Tuning a nanobody against a Pseudomonas DUF3077 protein

The site on this DUF3077 domain-containing protein from an unclassified Pseudomonas is mostly helical, with greasy side chains interspersed among polar and charged ones. A binder must cover the former without stranding the latter away from water. All structures here are computed, and each outcome reflects a model's assessment of the interface, not a measurement.

Target sequence: MKKLVPDPPPTSIPQPEIPGFSLINPPSTEQCEALVHALTLTVQQTYSVLLDSDPGPQRDAMAINIRLLSRMVSALADHSDLPI

Starting nanobody: DVQLVESGGGLVQPGGSLRLSCAASGRTFIIFFTGWFRQAPGKAREFVVAISLNGITRDAVSLEGRFTISRDNAKNTVYLQINSLRPEDTAVYYCASLTFLGLDVSEFEDDVDYWGQGTLVTVSS

Here is the predicted structure of the unmutated complex.
Amino acid sequence: MKKLVPDPPPTSIPQPEIPGFSLINPPSTEQCEALVHALTLTVQQTYSVLLDSDPGPQRDAMAINIRLLSRMVSALADHSDLPI
Amino acid sequence: DVQLVESGGGLVQPGGSLRLSCAASGRTFIIFFTGWFRQAPGKAREFVVAISLNGITRDAVSLEGRFTISRDNAKNTVYLQINSLRPEDTAVYYCASLTFLGLDVSEFEDDVDYWGQGTLVTVSS
């Protein structure tokens, strides 16, 4: 067994990364649940902003994005709940 | 697959009140919006009211606050309280789930993912 010379100054504040996934390496059940939770909160909070926004192309784009996110959450939730 | 089961319909006198229930069962699906539509005889189905998962409500302006929606997350059940019932409230009331409830009421029905089978409310003397 060799000895190493560690030099680990603690980083000031670690910045958590959102877990990555791909079609080749799909997310685990735990990763899906974490994504569903985070995206569900995002959809709910952003929807309040949508309803308070002035009419215009930015509000329309926000509505499209929320619709897409909502469908993605539903798909992720269905994937994580599928039986074996 | 989500199943929506309505209950609480029936015959009621004008001025009365009625509480409808919509219980969701089946898969553990995220249902962002649950709402109610109604269809009177010979008329198109129309939006009544909906509630989001975190309690944001949207209602049809013509209902003048007589319809109150609420949610019991522990039971996966949404309730519609109808007060000051009028004969024109006679209709089949349908529970609906939606992934998105947009800005234009005319598009709401196209965004419904699952429908209940409906419960009849009859308002007559």

Numbering is sequential along each chain, with no antibody scheme. Each candidate mutates the nanobody and is compared with the working design, the best so far.

1. I56->E alters a CDR2 residue resting against target Y47 and S48. Which binds more tightly, candidate or working design? Result: The working design, by a wide predicted margin. The model cannot place the candidate reliably, perhaps because a charge replaces a greasy contact in this setting.

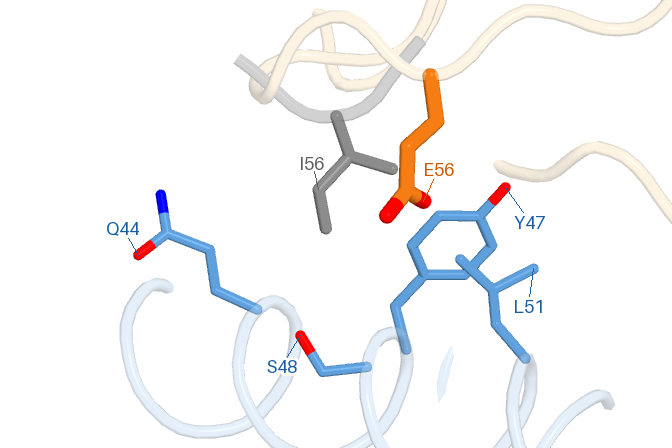
I56->E beside target Q44, Y47, S48 and L51, with the old side chain gray, the new one orange and target residues blue. The close-ups each come from a single predicted structure, whose polar contacts are dashed; the description keeps to bonds found in a majority of the models.

2. L101, in CDR3, makes a backbone hydrogen bond to target Y47. Is L101->D an upgrade or a downgrade? Result: A large predicted downgrade, with no dependable pose. Aspartate has the same backbone atoms, so its charge or the loss of leucine's bulk may unsettle the loop.

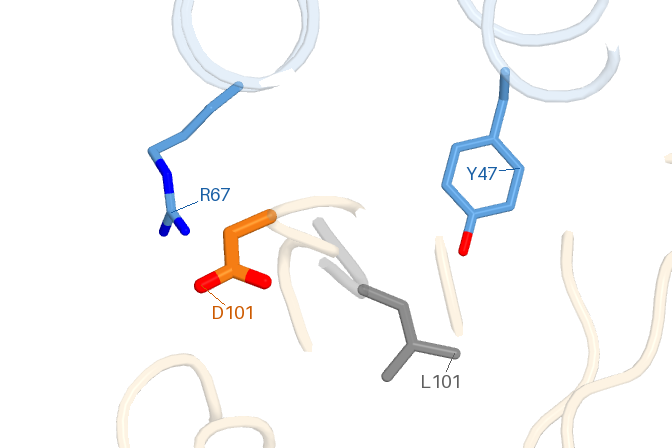
L101->D laid onto the earlier design's pose, with target Y47 and R67.

3. T28, in CDR1, grazes target D81. What happens to binding with T28->K? Result: Predicted binding stays about level, and the mutation is not kept. Lysine reaches target D81, L82 and P83 and hydrogen-bonds to the L82 backbone, while binder D113 gains a salt bridge to target R71. These additions bring no evident benefit.

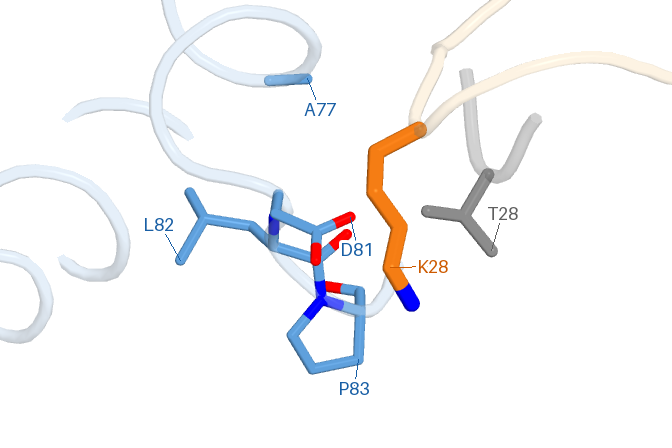
T28->K with target A77, D81, L82 and P83.

4. R27, in CDR1, lightly touches target D81 and L82. Should we worry about R27->M? Result: Yes, binding is predicted to worsen. Methionine only brushes target A77 and L82, and binder F29 loses target D78. Arginine's positive charge may suit this acidic neighborhood even without close contact.

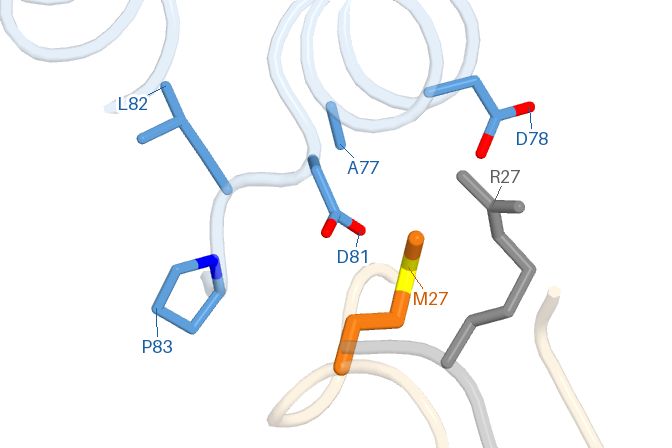
R27->M with target A77, D78, D81, L82 and P83.

5. F100, in CDR3, nestles among target Y47, L50, A63, I66 and R67. Which binds more tightly, F100->N or the working design? Result: The working design is predicted to be far ahead. The candidate finds no reliable placement, probably because small, polar asparagine cannot fill this largely hydrophobic pocket.

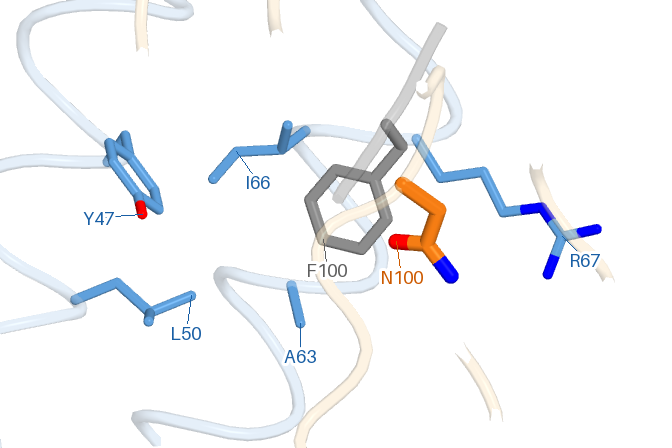
F100->N with target Y47, L50, A63, I66 and R67.

6. F33, in CDR1, leans on target Y47. Is F33->L an upgrade or a downgrade? Result: A steep predicted downgrade, leaving the pose uncertain. Leucine is also hydrophobic, which suggests that phenylalanine's particular size and flat shape matter.

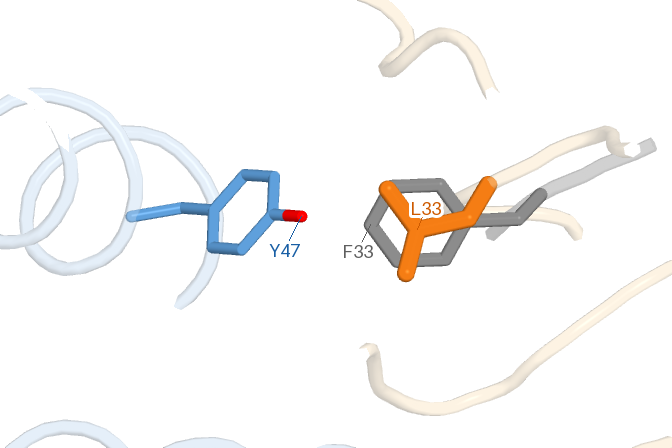
F33->L with target Y47.

7. N54, in CDR2, contacts target Q44. What happens to binding with N54->W? Result: Predicted binding improves, and this becomes the working design. Tryptophan covers target V43, Q44 and Y47 and hydrogen-bonds to Q44, so its broad ring with a polar NH seems to suit this mixed surface. Nearby, binder I56 trades target S48 for L51, binder F33 gains target I66, and binder R58 loses its hydrogen bond to target Y47.

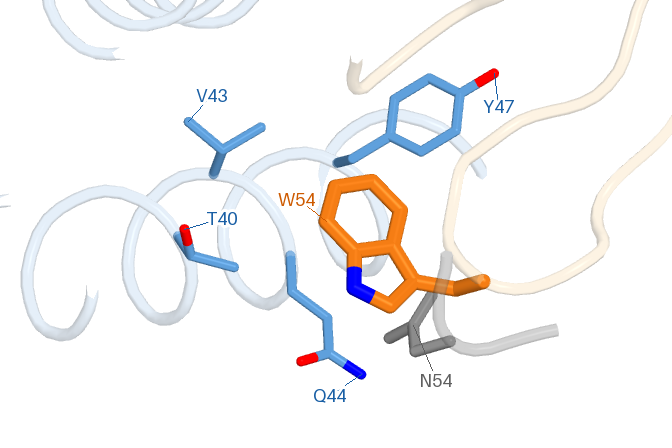
N54->W with target T40, V43, Q44 and Y47.

8. I56 now lies against target Y47 and L51. Should we worry about I56->E in this setting? Result: No, it is predicted to enhance binding, and it joins W54 in the working design. Glutamate keeps both contacts, possibly through its carbon stem while its charge faces water. The contacts do not explain the gain, but the contrast with candidate 1 suggests that W54 changes what position 56 can accept.

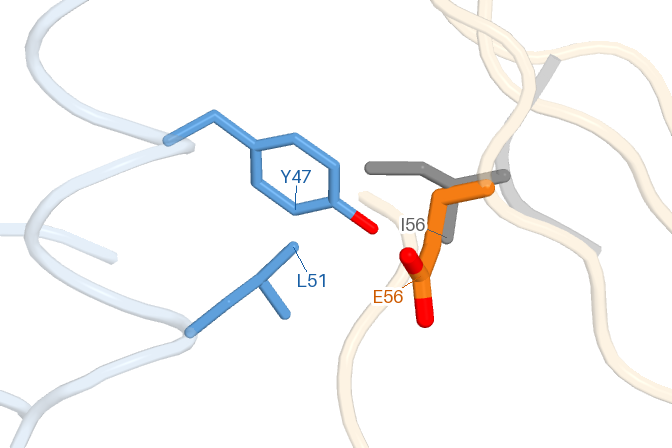
I56->E with target Y47 and L51.

9. T28 has no consistent target contact at this stage. Which binds more tightly, T28->R or the working design? Result: The working design, by a large predicted margin. R28 touches target D81 and makes a backbone hydrogen bond with D78, while binder F29 loses target A77 and binder T99 loses target R67. Other contacts form, and lysine was tolerated earlier, so neither contacts nor charge clearly explain the drop.

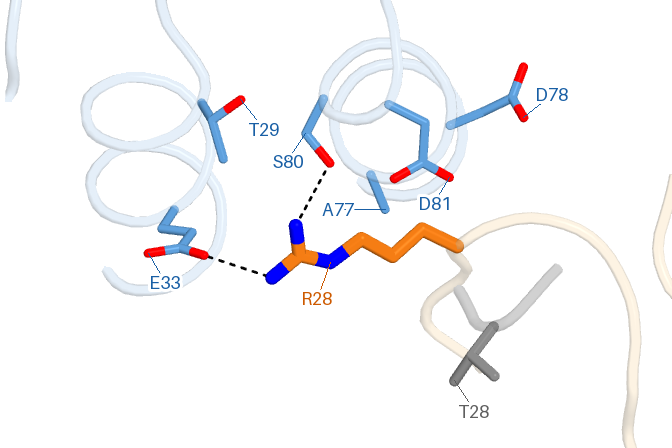
T28->R with the old binder laid onto the new pose, showing target E33, A77, D78, S80 and D81.

10. Y114, in CDR3, rests on target S74. Is Y114->W an upgrade or a downgrade? Result: A large predicted downgrade. Tryptophan makes no lasting target contact, and binder T99 loses target R67. The bulkier ring, lacking tyrosine's hydroxyl, may fit this polar patch poorly.

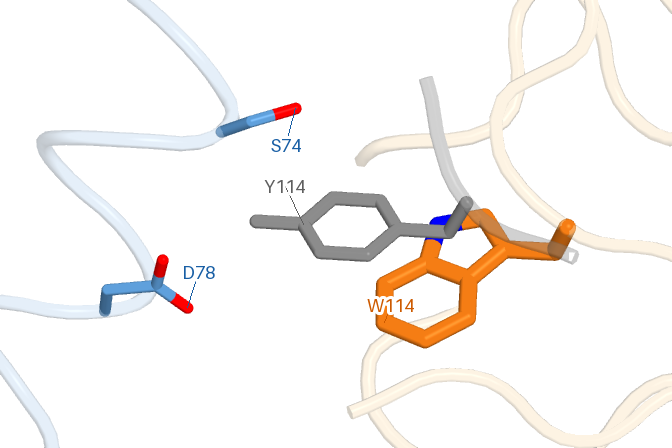
Y114->W with target S74 and D78.

11. S52, in CDR2, just brushes target Y47. What happens to binding with S52->I? Result: Predicted binding deteriorates. Isoleucine settles against target Y47, but binder E56 loses target Y47 and L51. The added bulk seems to win its contact at a neighbor's expense.

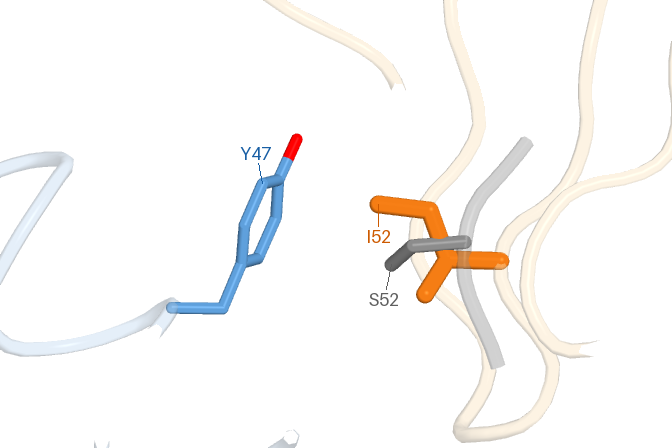
S52->I with target Y47.

12. R58, in CDR2, now only skims target Y47 and L51. Should we worry about R58->V? Result: Yes, binding is predicted to worsen sharply. Valine has no regular target contact, and the pose shifts. Arginine may help position the loop or offset nearby binder E56, though its faint contacts cannot settle the matter.

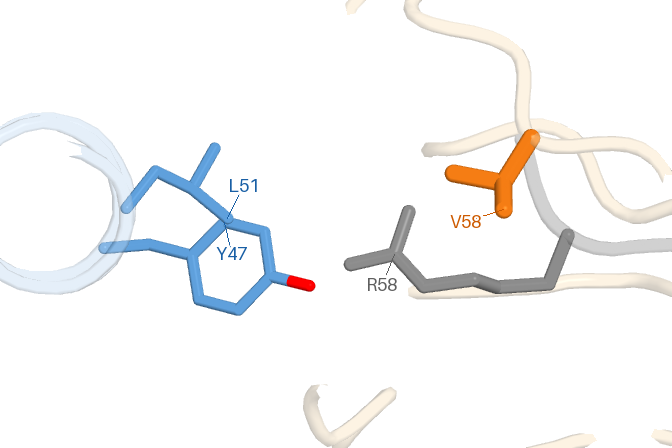
R58->V with target Y47 and L51.

13. L103, in CDR3, has only glancing contact with target L51 and R59. Which binds more tightly, L103->F or the working design? Result: The candidate is predicted to, and it becomes the working design. Phenylalanine sits against target L50, L51 and R59, leaving other contacts intact. Its larger ring probably fills space over the leucines and offers arginine a flat face.

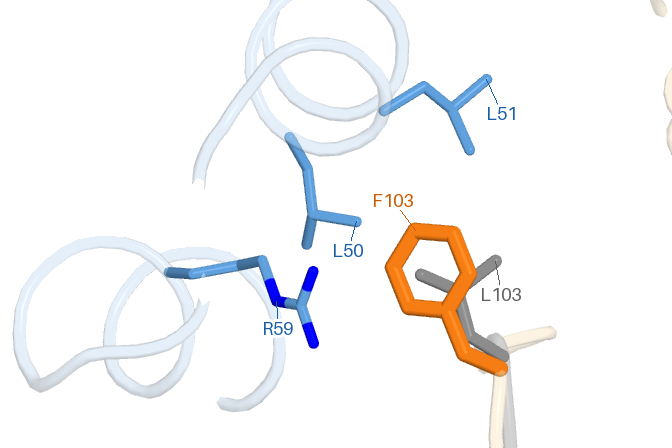
L103->F with target L50, L51 and R59.

14. T28 now hydrogen-bonds to target S80. Is T28->M an upgrade or a downgrade? Result: Neither; it is predicted to be a sideways move, so threonine stays. Methionine touches target C32, E33, V36 and S80, but the hydrogen bond goes and binder I30 loses target V36. Gains and losses may cancel.

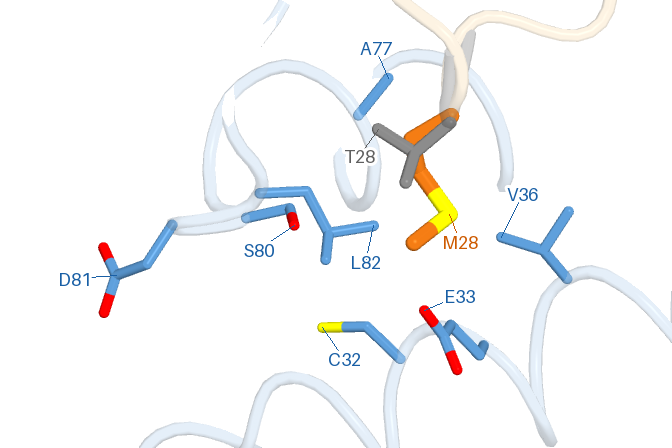
T28->M with target C32, E33, V36 and S80.

15. F32, in CDR1, sits among target T40, V43, S70 and V73. What happens to binding with F32->D? Result: Predicted binding falls steeply, and no trustworthy pose emerges. Aspartate probably leaves the space underfilled and brings an unpaired charge up against the valines.

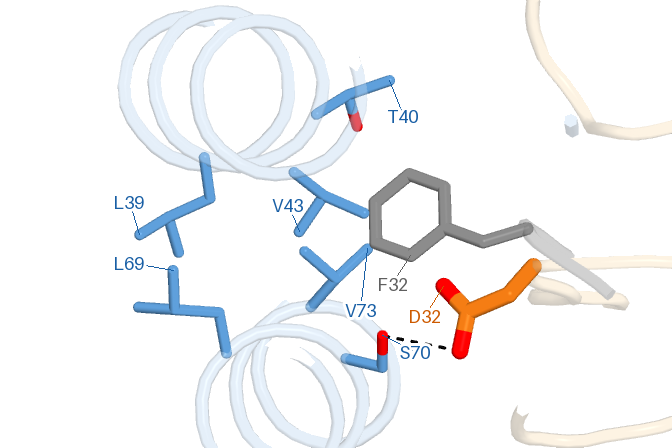
F32->D with target T40, V43, S70 and V73.

16. S52 still only grazes target Y47. Should we worry about S52->Y? Result: Yes, predicted binding is much worse. Tyrosine meets target Y47, but the pose shifts and binder T28, F29 and I30 lose target S80, A77 and V36, respectively. Together with the isoleucine candidate, this suggests there is little room here.

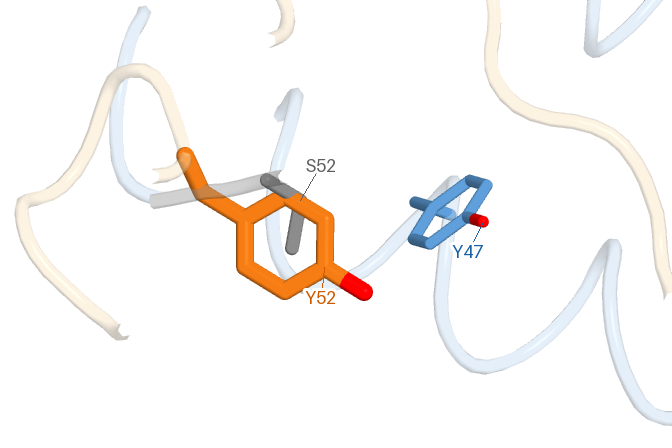
S52->Y with target Y47.

17. F33 now touches target Y47 and I66. Which binds more tightly, F33->W or the working design? Result: The working design has a large predicted lead, and the candidate cannot be placed with confidence. Both smaller leucine and larger tryptophan fare badly, suggesting a space closely matched to phenylalanine.

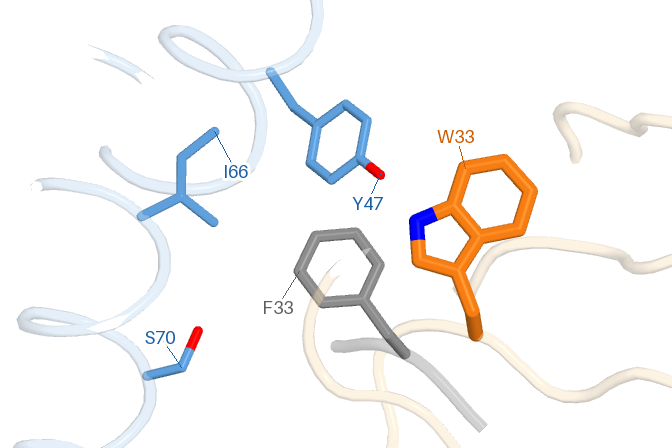
F33->W with target Y47, I66 and S70.

18. F32 contacts target T40, V43, S70 and V73. Is F32->Q an upgrade or a downgrade? Result: A predicted downgrade, so phenylalanine stays. Glutamine keeps only target S70, and binder F33 loses target I66. The penalty is milder than with aspartate, suggesting that losing the ring is costly and that a short, charged replacement adds to the cost.

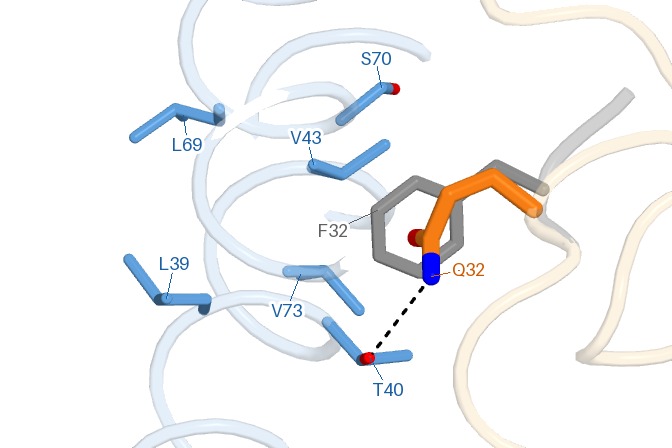
F32->Q with target T40, V43, S70 and V73.

The best design is candidate 13, carrying N54->W + I56->E + L103->F. It is predicted to bind far better than the starting nanobody, with a confidently modelled interface.

Final nanobody: DVQLVESGGGLVQPGGSLRLSCAASGRTFIIFFTGWFRQAPGKAREFVVAISLWGETRDAVSLEGRFTISRDNAKNTVYLQINSLRPEDTAVYYCASLTFLGFDVSEFEDDVDYWGQGTLVTVSS

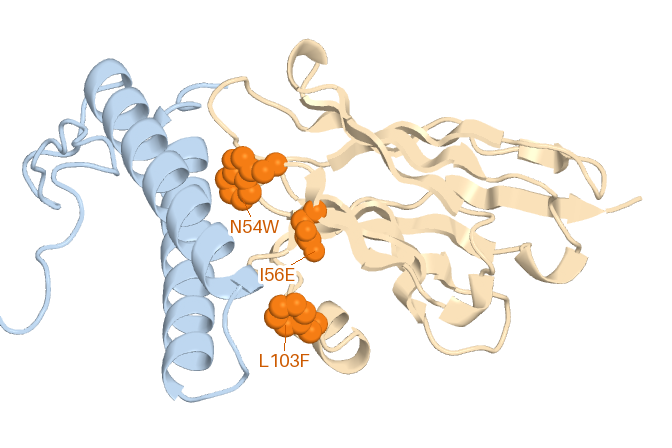
The final complex, with the target pale blue, the binder pale orange and the side chains that differ from the start as orange spheres.

The predictions favor aromatic coverage of this target's helical surface. Binder F32 covers target V43 and V73, binder F33 fits against target Y47 and I66, and binder F100 fills the pocket lined by target Y47, L50, A63, I66 and R67. Larger rings help where there appears to be room, with binder W54 over target V43, Q44 and Y47, and binder F103 over target L50, L51 and R59.

Polar contacts complete the modelled interface. The backbones of binder T99 and L101 hydrogen-bond to target S70 and Y47, binder D111 and D113 form salt bridges with target R67 and R71, and binder Y114 hydrogen-bonds to target D78. On the binder, the predictions also favor arginine at 27 and 58, small serine at 52, and glutamate at 56 only once W54 is present.

They disfavor polar replacements at binder positions 32, 100 and 101, resizing F33, enlarging S52 or Y114, and arginine at 28. Extra contacts alone are a poor guide, since none of the longer side chains tried at position 28 improves predicted binding.